The starting design is a minibinder of 65 residues with three helices, set against a bacterial nitroreductase domain-containing protein. Nothing here is measured: the structures and all effects on binding are a model's predictions.

Target sequence: MNVYEAIHQRRSHRMYQPEIPPREVMERVIEAALWAPSGTNAQAWEITVMAGKVRDEFVELVSRAAKYLLPDLQKAGIPEKGQEFVMKFFKNLGGAPVVIAVTIYKNPDSGMHMANIQSGAALFQNLLLAAHAEGLGTCWMTGANYLEKEMLKALGKEDQQLLAITPIGYSAKEPSAPPRKDREVRWLGF

Starting design: SELYDDMFTQVYDNTGFTEDEVIEFIEEMMEPGKKKYPNPTDEEYEEILEEAYEKQELFFRFLRM

This is the structural model for those sequences.
């Protein structure tokens, strides 16, 4: 699969098969993620890959955030069926057998801290593309605002920042592409 | 309409809903607009769909939190 195919085909998956991918597949995905560029080549990131009981405990922690979402879903006028689906998704992250967390080092200089965030996002995007190339689904989740401190404690990374998490596994249902907005790109000097 | 078909496909492919459940889900999101325009013109119907689509986008945003 060439890079353009991966970029165009990658989707956010919300339903997964229970099989844990082979370790060698996961290692290739992680290795690809780690080749992301970083500010000053600092590589100011850490990756945690969770399966089994560790995954179950971490997902239970994530699932507790869903209680804070229910009033917001109701206020937004989301139909009850959709509310039930959101609550169900957060209970088990679509049944995904593996969860990956990416954390970044903090920096007291705001410019250097922004560079660490940007570097972590580059790593995360590489991870998503490589997972797709291996036949795996992912979903970039940033719902850490309510429980970030607790997630960081569970990861043993209390002095860091949580960049994102993703469920990962073989898809149970292939999602369709969302619409792309029309964008004007300015071509100056041409 | 192309917007309705896109909404249907997104919900169907990203949930475990049956086709009938997807139709009902979209109709429920359209209900406030249908109360506002009980006998809509074509332009008013498109507004109903666009408001429902904004609600659908918010639904998917909750799944990414």
């Amino acid at each position: 699969m060439n890079v353009y195919e991966a970029i165009h085909q990658r989707r956010s998956h919300r339903m997964y098969q229970p099989e844990i991918p082979p370790r060698e597949v996961m290692e290739r995905v992680i290795e690809a993620a780690l080749w992301a560029p970083s500010g000053t080549n600092a590589q100011a990131w850490e990756i945690t890959v969770m399966a089994g009981k560790v995954r179950d405990e971490f997902v239970e922690l994530v699932s507790r955030a869903a209680k804070y979402l229910l009033p917001d879903l109701q206020k937004a006028g989301i139909p009850e069926k959709g509310q039930e689906f959101v609550m169900k998704f957060f209970k088990n992250l679509g049944g995904a057998p593996v969860v990956i967390a990416v954390t970044i080092y903090k920096n007291p200089d705001s410019g250097m801290h922004m560079a660490n965030i940007q570097s972590g996002a580059a790593l995360f995007q590489n991870l998503l593309l490589a997972a797709h190339a291996e036949g795996l689904g992912t979903c970039w989740m940033t719902g850490a605002n309510y429980l970030e401190k607790e997630m960081l404690k569970a990861l043993g990374k209390e002095d860091q920042q949580l960049l994102a998490i993703t469920p990962i596994g073989y898809s149970a249902k292939e999602p369709s592409a969302p619409p792309r907005k029309d964008r004007e790109v300015r071509w100056l000097g041409f | 309409s192309e917007l309705y078909d896109d909404m249907f496909t997104q919900v169907y492919d990203n949930t475990g809903f049956t086709e009938d459940e997807v139709i009902e889900f979209i109709e429920e999101m359209m209900e406030p607009g249908k109360k506002k325009y009980p006998n809509p013109t074509d332009e008013e119907y498109e507004e109903i769909l666009e408001e429902a689509y904004e609600k659908q986008e918010l639904f998917f945003r909750f799944l990414r939190m």

The binder's first helix lies along the target loop from Lys173 to Ser176, while the following loop and second helix meet target Pro79, Lys81, Gly82 and Phe85. Its third helix faces a largely hydrophobic surface that includes target Leu73, Phe85, Val86 and Phe89, and its tail forms backbone hydrogen bonds around target Thr142. Each round makes its replacements in the template, meaning the best design so far.

## Round 1: F59K

Binder Phe59, in the third helix, rests against target Ile78, Gly82, Phe85 and Val86. For predicted binding, is F59K an upgrade or a downgrade?

Result: A large downgrade, and the template stays. The variant cannot be placed on the target with confidence, so its contacts are unknown. A charged lysine is probably a poor substitute for an aromatic ring on this nonpolar patch.

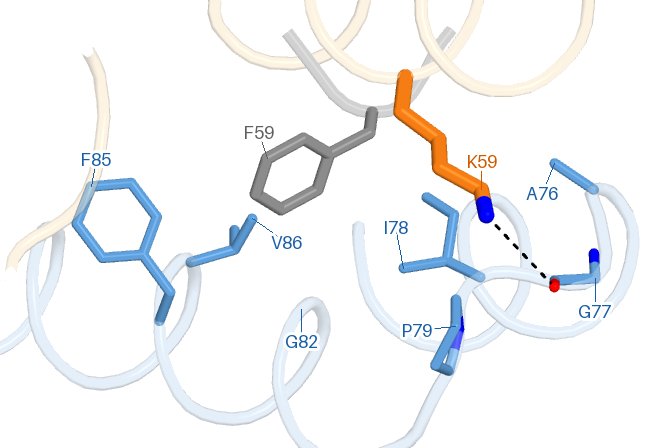
F59K, with the old side chain in gray, the new one in orange and target residues, including Ile78, Phe85 and Val86, in blue. In every panel, a dashed line is a polar contact in that particular model; the text goes by what most predictions agree on, which may be fewer bonds.

## Round 2: E21W

In the second helix, binder Glu21 lies against target Lys81 and forms a salt bridge with it. Is E21W a predicted improvement over the template?

Result: No, it is a step backward, and Glu21 stays. Trp21 still touches Lys81 but cannot pair with its charge. Binder Glu24 takes up a salt bridge to that lysine, apparently without making good the loss.

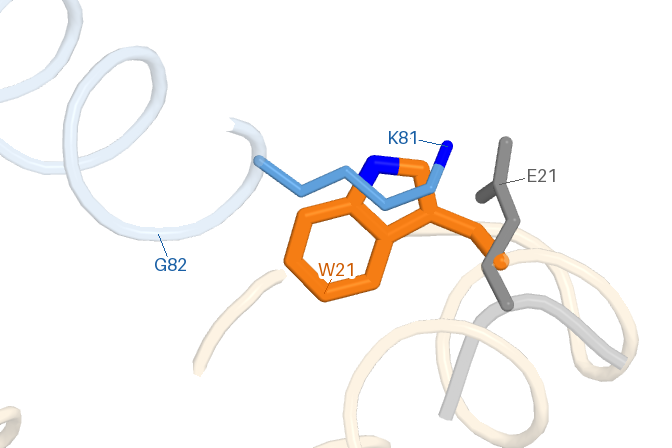
E21W beside target Lys81 and Gly82.

## Round 3: N14Q

Binder Asn14, in the first helix, hydrogen-bonds to target Arg14 and touches Pro175. How does modelled binding fare with N14Q?

Result: Essentially unchanged binding, so the template keeps Asn14. Gln14 makes the same contacts, and binder Asp13 gains a hydrogen bond to the backbone of target Ser176. The longer amide seems able to do the same job.

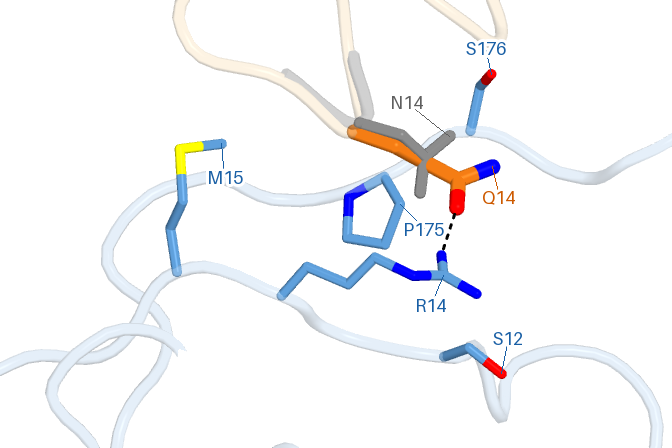
N14Q near target Arg14, Pro175 and Ser176.

## Round 4: R64S

In the binder's tail, Arg64 shares a backbone hydrogen bond with target Thr142 and sits near target Arg14, which is also positive. What does R64S do to predicted affinity?

Result: Affinity increases, and this variant becomes the template. Ser64 hydrogen-bonds to Arg14, and a backbone bond to Thr142 now comes from binder Arg61 instead. Binder Asn14 also bonds to the backbone of target Ser176, and binder Leu63 reaches target Phe90. The likely benefit is the exchange of charge repulsion for a small hydrogen-bonding partner.

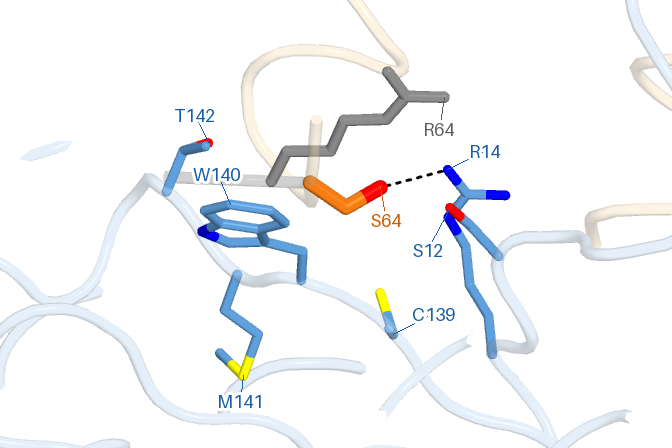
R64S with target Arg14, Trp140 and Thr142.

## Round 5: T15E

Binder Thr15, in the loop after the first helix, touches target Phe85 and has a backbone hydrogen bond to Lys173. Is T15E expected to be an upgrade or a downgrade for binding?

Result: A large downgrade, so Thr15 remains. Glu15 still touches Phe85 and forms a salt bridge with target Arg14, but the Lys173 bond goes. Binder Asp13, Asn14 and Leu63 lose contacts with target Pro175, Ser176 and Phe90, respectively. Fitting in a longer, charged side chain may cost more than the salt bridge returns.

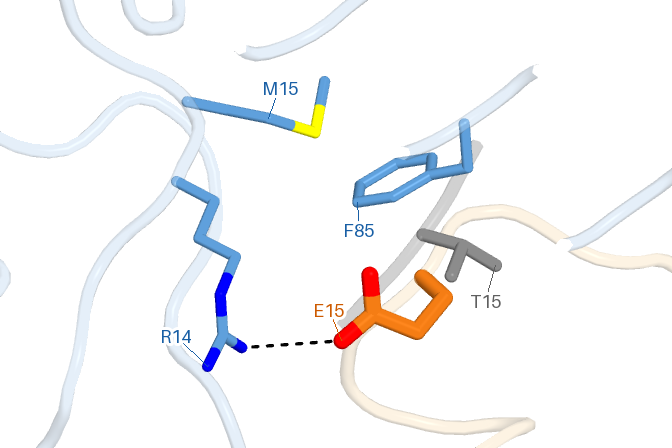
T15E near target Arg14, Met15 and Phe85.

## Round 6: D13H

Binder Asp13, in the first helix, lies against target Pro175 and Ser176 and hydrogen-bonds to the serine. Does D13H improve on the template's predicted binding?

Result: No, it is on par, and is not carried forward. His13 touches both residues without the hydrogen bond. Binder Asn14 loses its bond to target Arg14, while binder Lys55 gains contact with target Gly77. Covering this stretch of loop may matter more than the aspartate's particular chemistry.

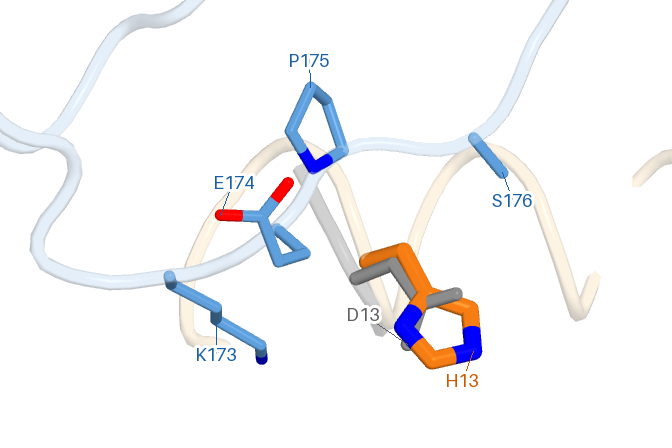
D13H beside target Pro175 and Ser176.

## Round 7: L63I

At the end of the third helix, binder Leu63 contacts target Arg14, Phe85, Val86, Phe89 and Phe90. What is the computed binding outcome of L63I?

Result: Improved binding, and Ile63 joins the template. It gives up Phe90, keeps the other contacts and adds a hydrogen bond between its backbone and that of target Thr142. Isoleucine branches closer to the main chain, which may position the backbone better while preserving hydrophobic contact.

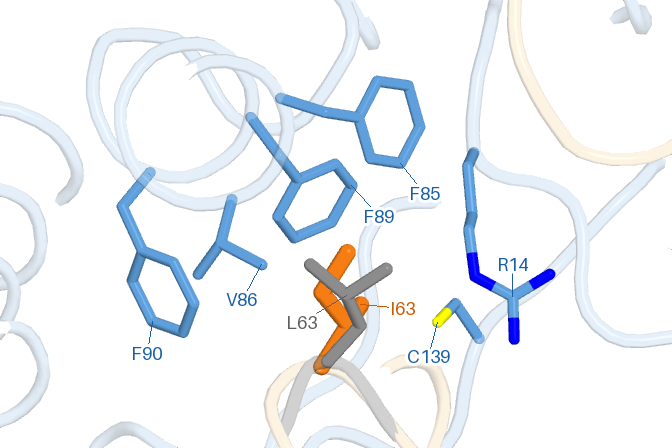
L63I among target Arg14, Phe85, Val86, Phe89 and Phe90.

## Round 8: G16D and M29I

Binder Gly16, in the first loop, only grazes target Met15, Phe85 and Lys173, while binder Met29, in the second helix, rests on target Pro79. How do G16D and M29I together affect predicted affinity?

Result: Affinity increases, and both replacements enter the template. Asp16 lies against Phe85 and forms a salt bridge with target Lys88, while Ile29 keeps the Pro79 contact. The new charge pair is a plausible contributor, but neither replacement is tried alone, so the credit cannot be assigned.

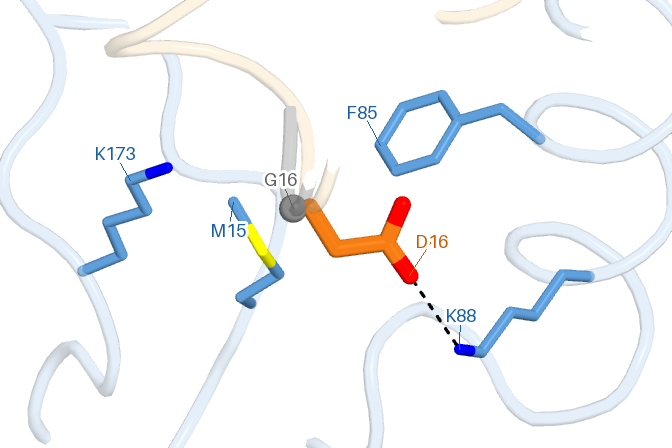
G16D near target Met15, Phe85, Lys88 and Lys173.

## Round 9: I63S

Binder Ile63 touches target Arg14, Phe85, Val86 and Phe89, and its backbone bonds to Thr142. For modelled binding, is I63S an upgrade or a downgrade?

Result: A downgrade, and Ile63 stays. Ser63 hydrogen-bonds to Arg14 and still touches Phe89, but loses Phe85, Val86 and the Thr142 bond. Hydrogen bonds from binder Asn14 to target Ser176 and from binder Met65 to target Ser12 also go. Serine is probably too small and polar for a site that leucine and isoleucine both fill.

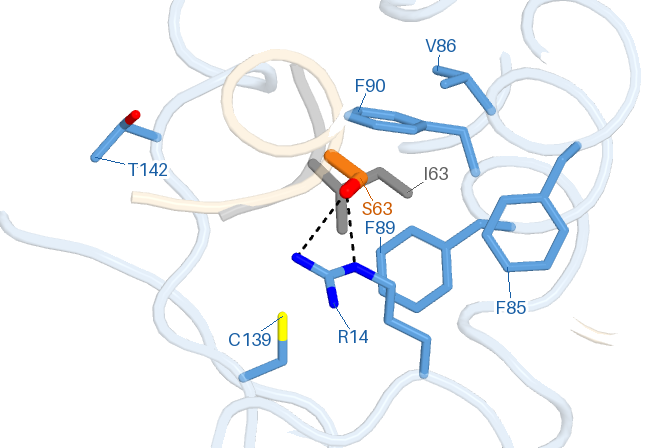
I63S with target Arg14, Phe85, Val86, Phe89 and Thr142.

## Round 10: Q10N and L58W

Binder Gln10, in the first helix, rests on target Pro178, and binder Leu58, in the third, now just brushes target Ala76. Is the variant with Q10N and L58W a predicted improvement over the template?

Result: No, it is a step backward, and neither replacement is kept. The shorter Asn10 only skims target Ser176 and Pro178, Trp58 finds no lasting contact, and binder Asn14 loses its bond to the Ser176 backbone. This round alone cannot separate the effects of the two replacements.

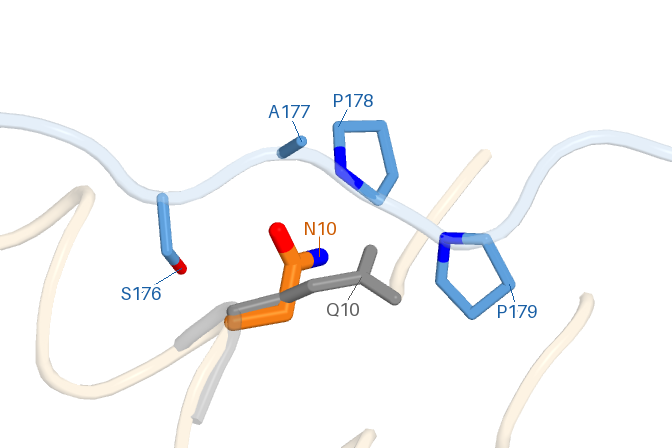
Q10N beside target Ser176, Ala177, Pro178 and Pro179.

## Round 11: L58W

Here binder Leu58, with its light touch on target Ala76, is replaced alone. How does predicted binding fare with L58W?

Result: Impaired binding, so Leu58 remains. Trp58 hardly reaches Ala76, and binder Asn14 loses its contacts with target Pro175 and Ser176. The local contacts do not explain this distant change. L58W could account for the previous setback, which leaves the effect of Q10N unresolved.

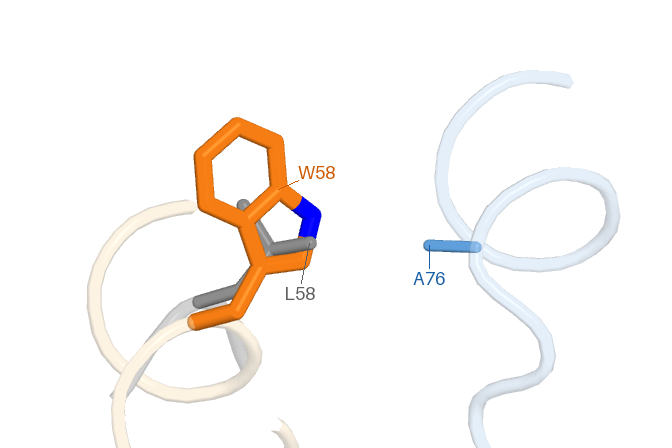
L58W beside target Ala76.

## Round 12: T15F

Binder Thr15 sits against target Phe85, with its backbone bonded to Lys173. What effect does T15F have on computed affinity?

Result: Affinity decreases sharply, and the template stands. Phe15 keeps both contacts and adds target Arg14. However, binder Phe25 leaves target Gly82, binder Phe59 leaves Phe85, and binder Asn14 loses its bond to target Ser176. Taken with T15E, this suggests that larger side chains here disturb the surrounding interface, whether charged or nonpolar.

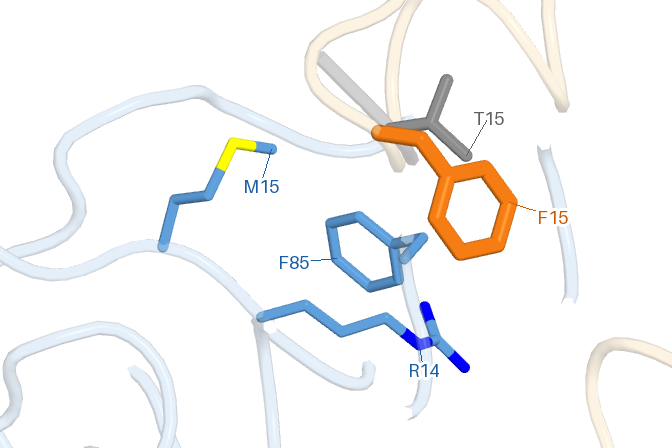
T15F near target Arg14, Met15 and Phe85.

## Round 13: F62K

Binder Phe62, in the third helix, contacts target Asp72, Leu73, Ala76 and Val86. Is F62K an upgrade or a downgrade for predicted binding?

Result: A downgrade, and Phe62 is retained. Lys62 still touches Asp72 and Leu73 and forms a salt bridge with the aspartate, but loses Ala76 and Val86. The charge pair apparently cannot replace the ring's broader hydrophobic contact.

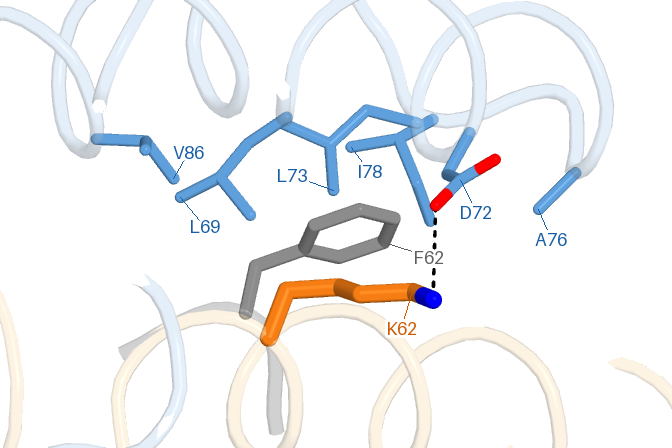
F62K among target Asp72, Leu73, Ala76 and Val86.

## Round 14: K55I

Binder Lys55, also in the third helix, hydrogen-bonds to the backbone of target Ala76. Is K55I expected to bind better than the template?

Result: No, it is on par, and Lys55 stays. Ile55 loses the bond and makes only glancing contact with target Ala76, Gly77 and Ile78. The bond probably contributes little, perhaps because water can take its place.

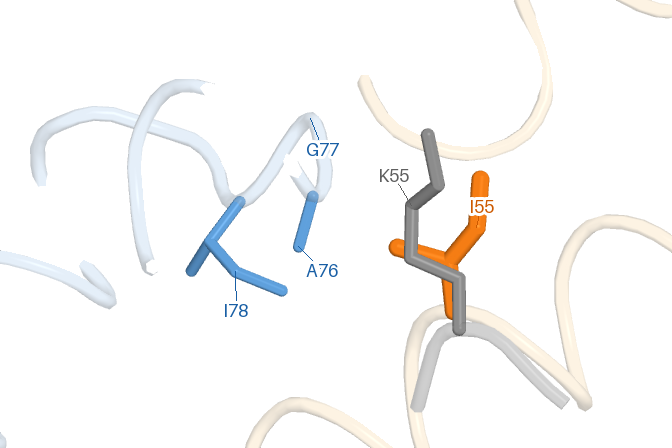
K55I near target Ala76, Gly77 and Ile78.

## Round 15: F17I

In the first loop, binder Phe17 lies against target Lys81 and Phe85. What is the modelled binding outcome of F17I?

Result: Severely impaired binding, so the template keeps Phe17. Ile17 touches only Lys81, and binder Phe59 also loses contact with Phe85. Hydrophobic character alone seems insufficient here, and the ring's reach and flat shape probably help both binder residues meet Phe85.

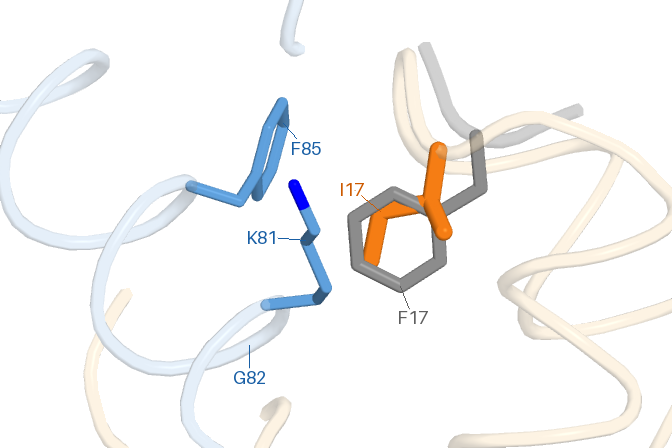
F17I with target Lys81, Gly82 and Phe85.

## Round 16: T9N

Binder Thr9, in the first helix, makes faint contact with target Ser176. How does T9N affect predicted affinity?

Result: There is no discernible effect, and the template is unchanged. Asn9 is just as peripheral, which likely explains why exchanging these small polar residues matters so little.

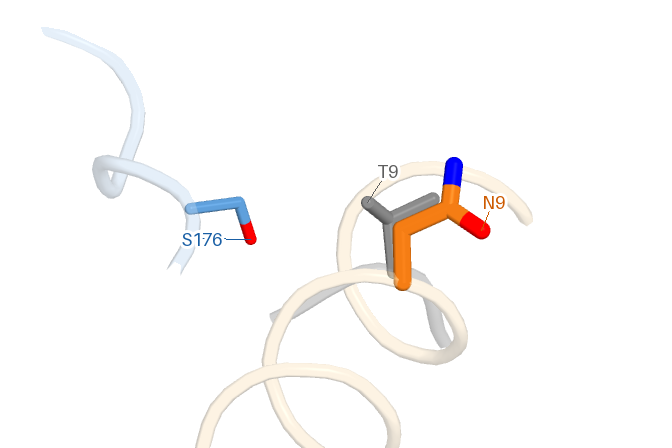
T9N beside target Ser176.

## The best design

The top-ranked variant carries G16D, M29I, L63I and R64S. It is predicted to bind far better than the starting design, and its interface is modelled with confidence.

Final sequence: SELYDDMFTQVYDNTDFTEDEVIEFIEEIMEPGKKKYPNPTDEEYEEILEEAYEKQELFFRFISM

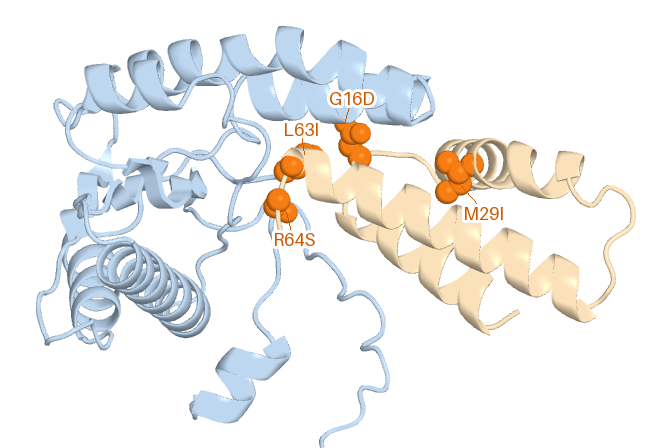
The final complex, with the target in pale blue, the binder in pale orange and the side chains that differ from the start as orange spheres.

## What this target wants

The predictions favor a hydrophobic core around target Phe85 and Val86, carried by aromatic rings at binder positions 17, 59 and 62 and a branched nonpolar residue at 63, where isoleucine is the best of those tried. At binder position 15, they strongly prefer compact threonine to glutamate or phenylalanine.

Around that core, they favor polar residues that suit the target's positive charges: a small, neutral serine at binder position 64 beside target Arg14, and glutamate at 21 facing target Lys81. Binder Asp16, facing target Lys88, and binder Ile29 are supported only as a pair. Binder positions 9, 13, 14 and 55 tolerate the replacements tried, without gain.

The predictions argue against arginine at binder position 64, tryptophan at 21 or 58, and charged or small polar residues in the core. In these models, a new salt bridge or hydrogen bond does not pay when it comes at the expense of core packing.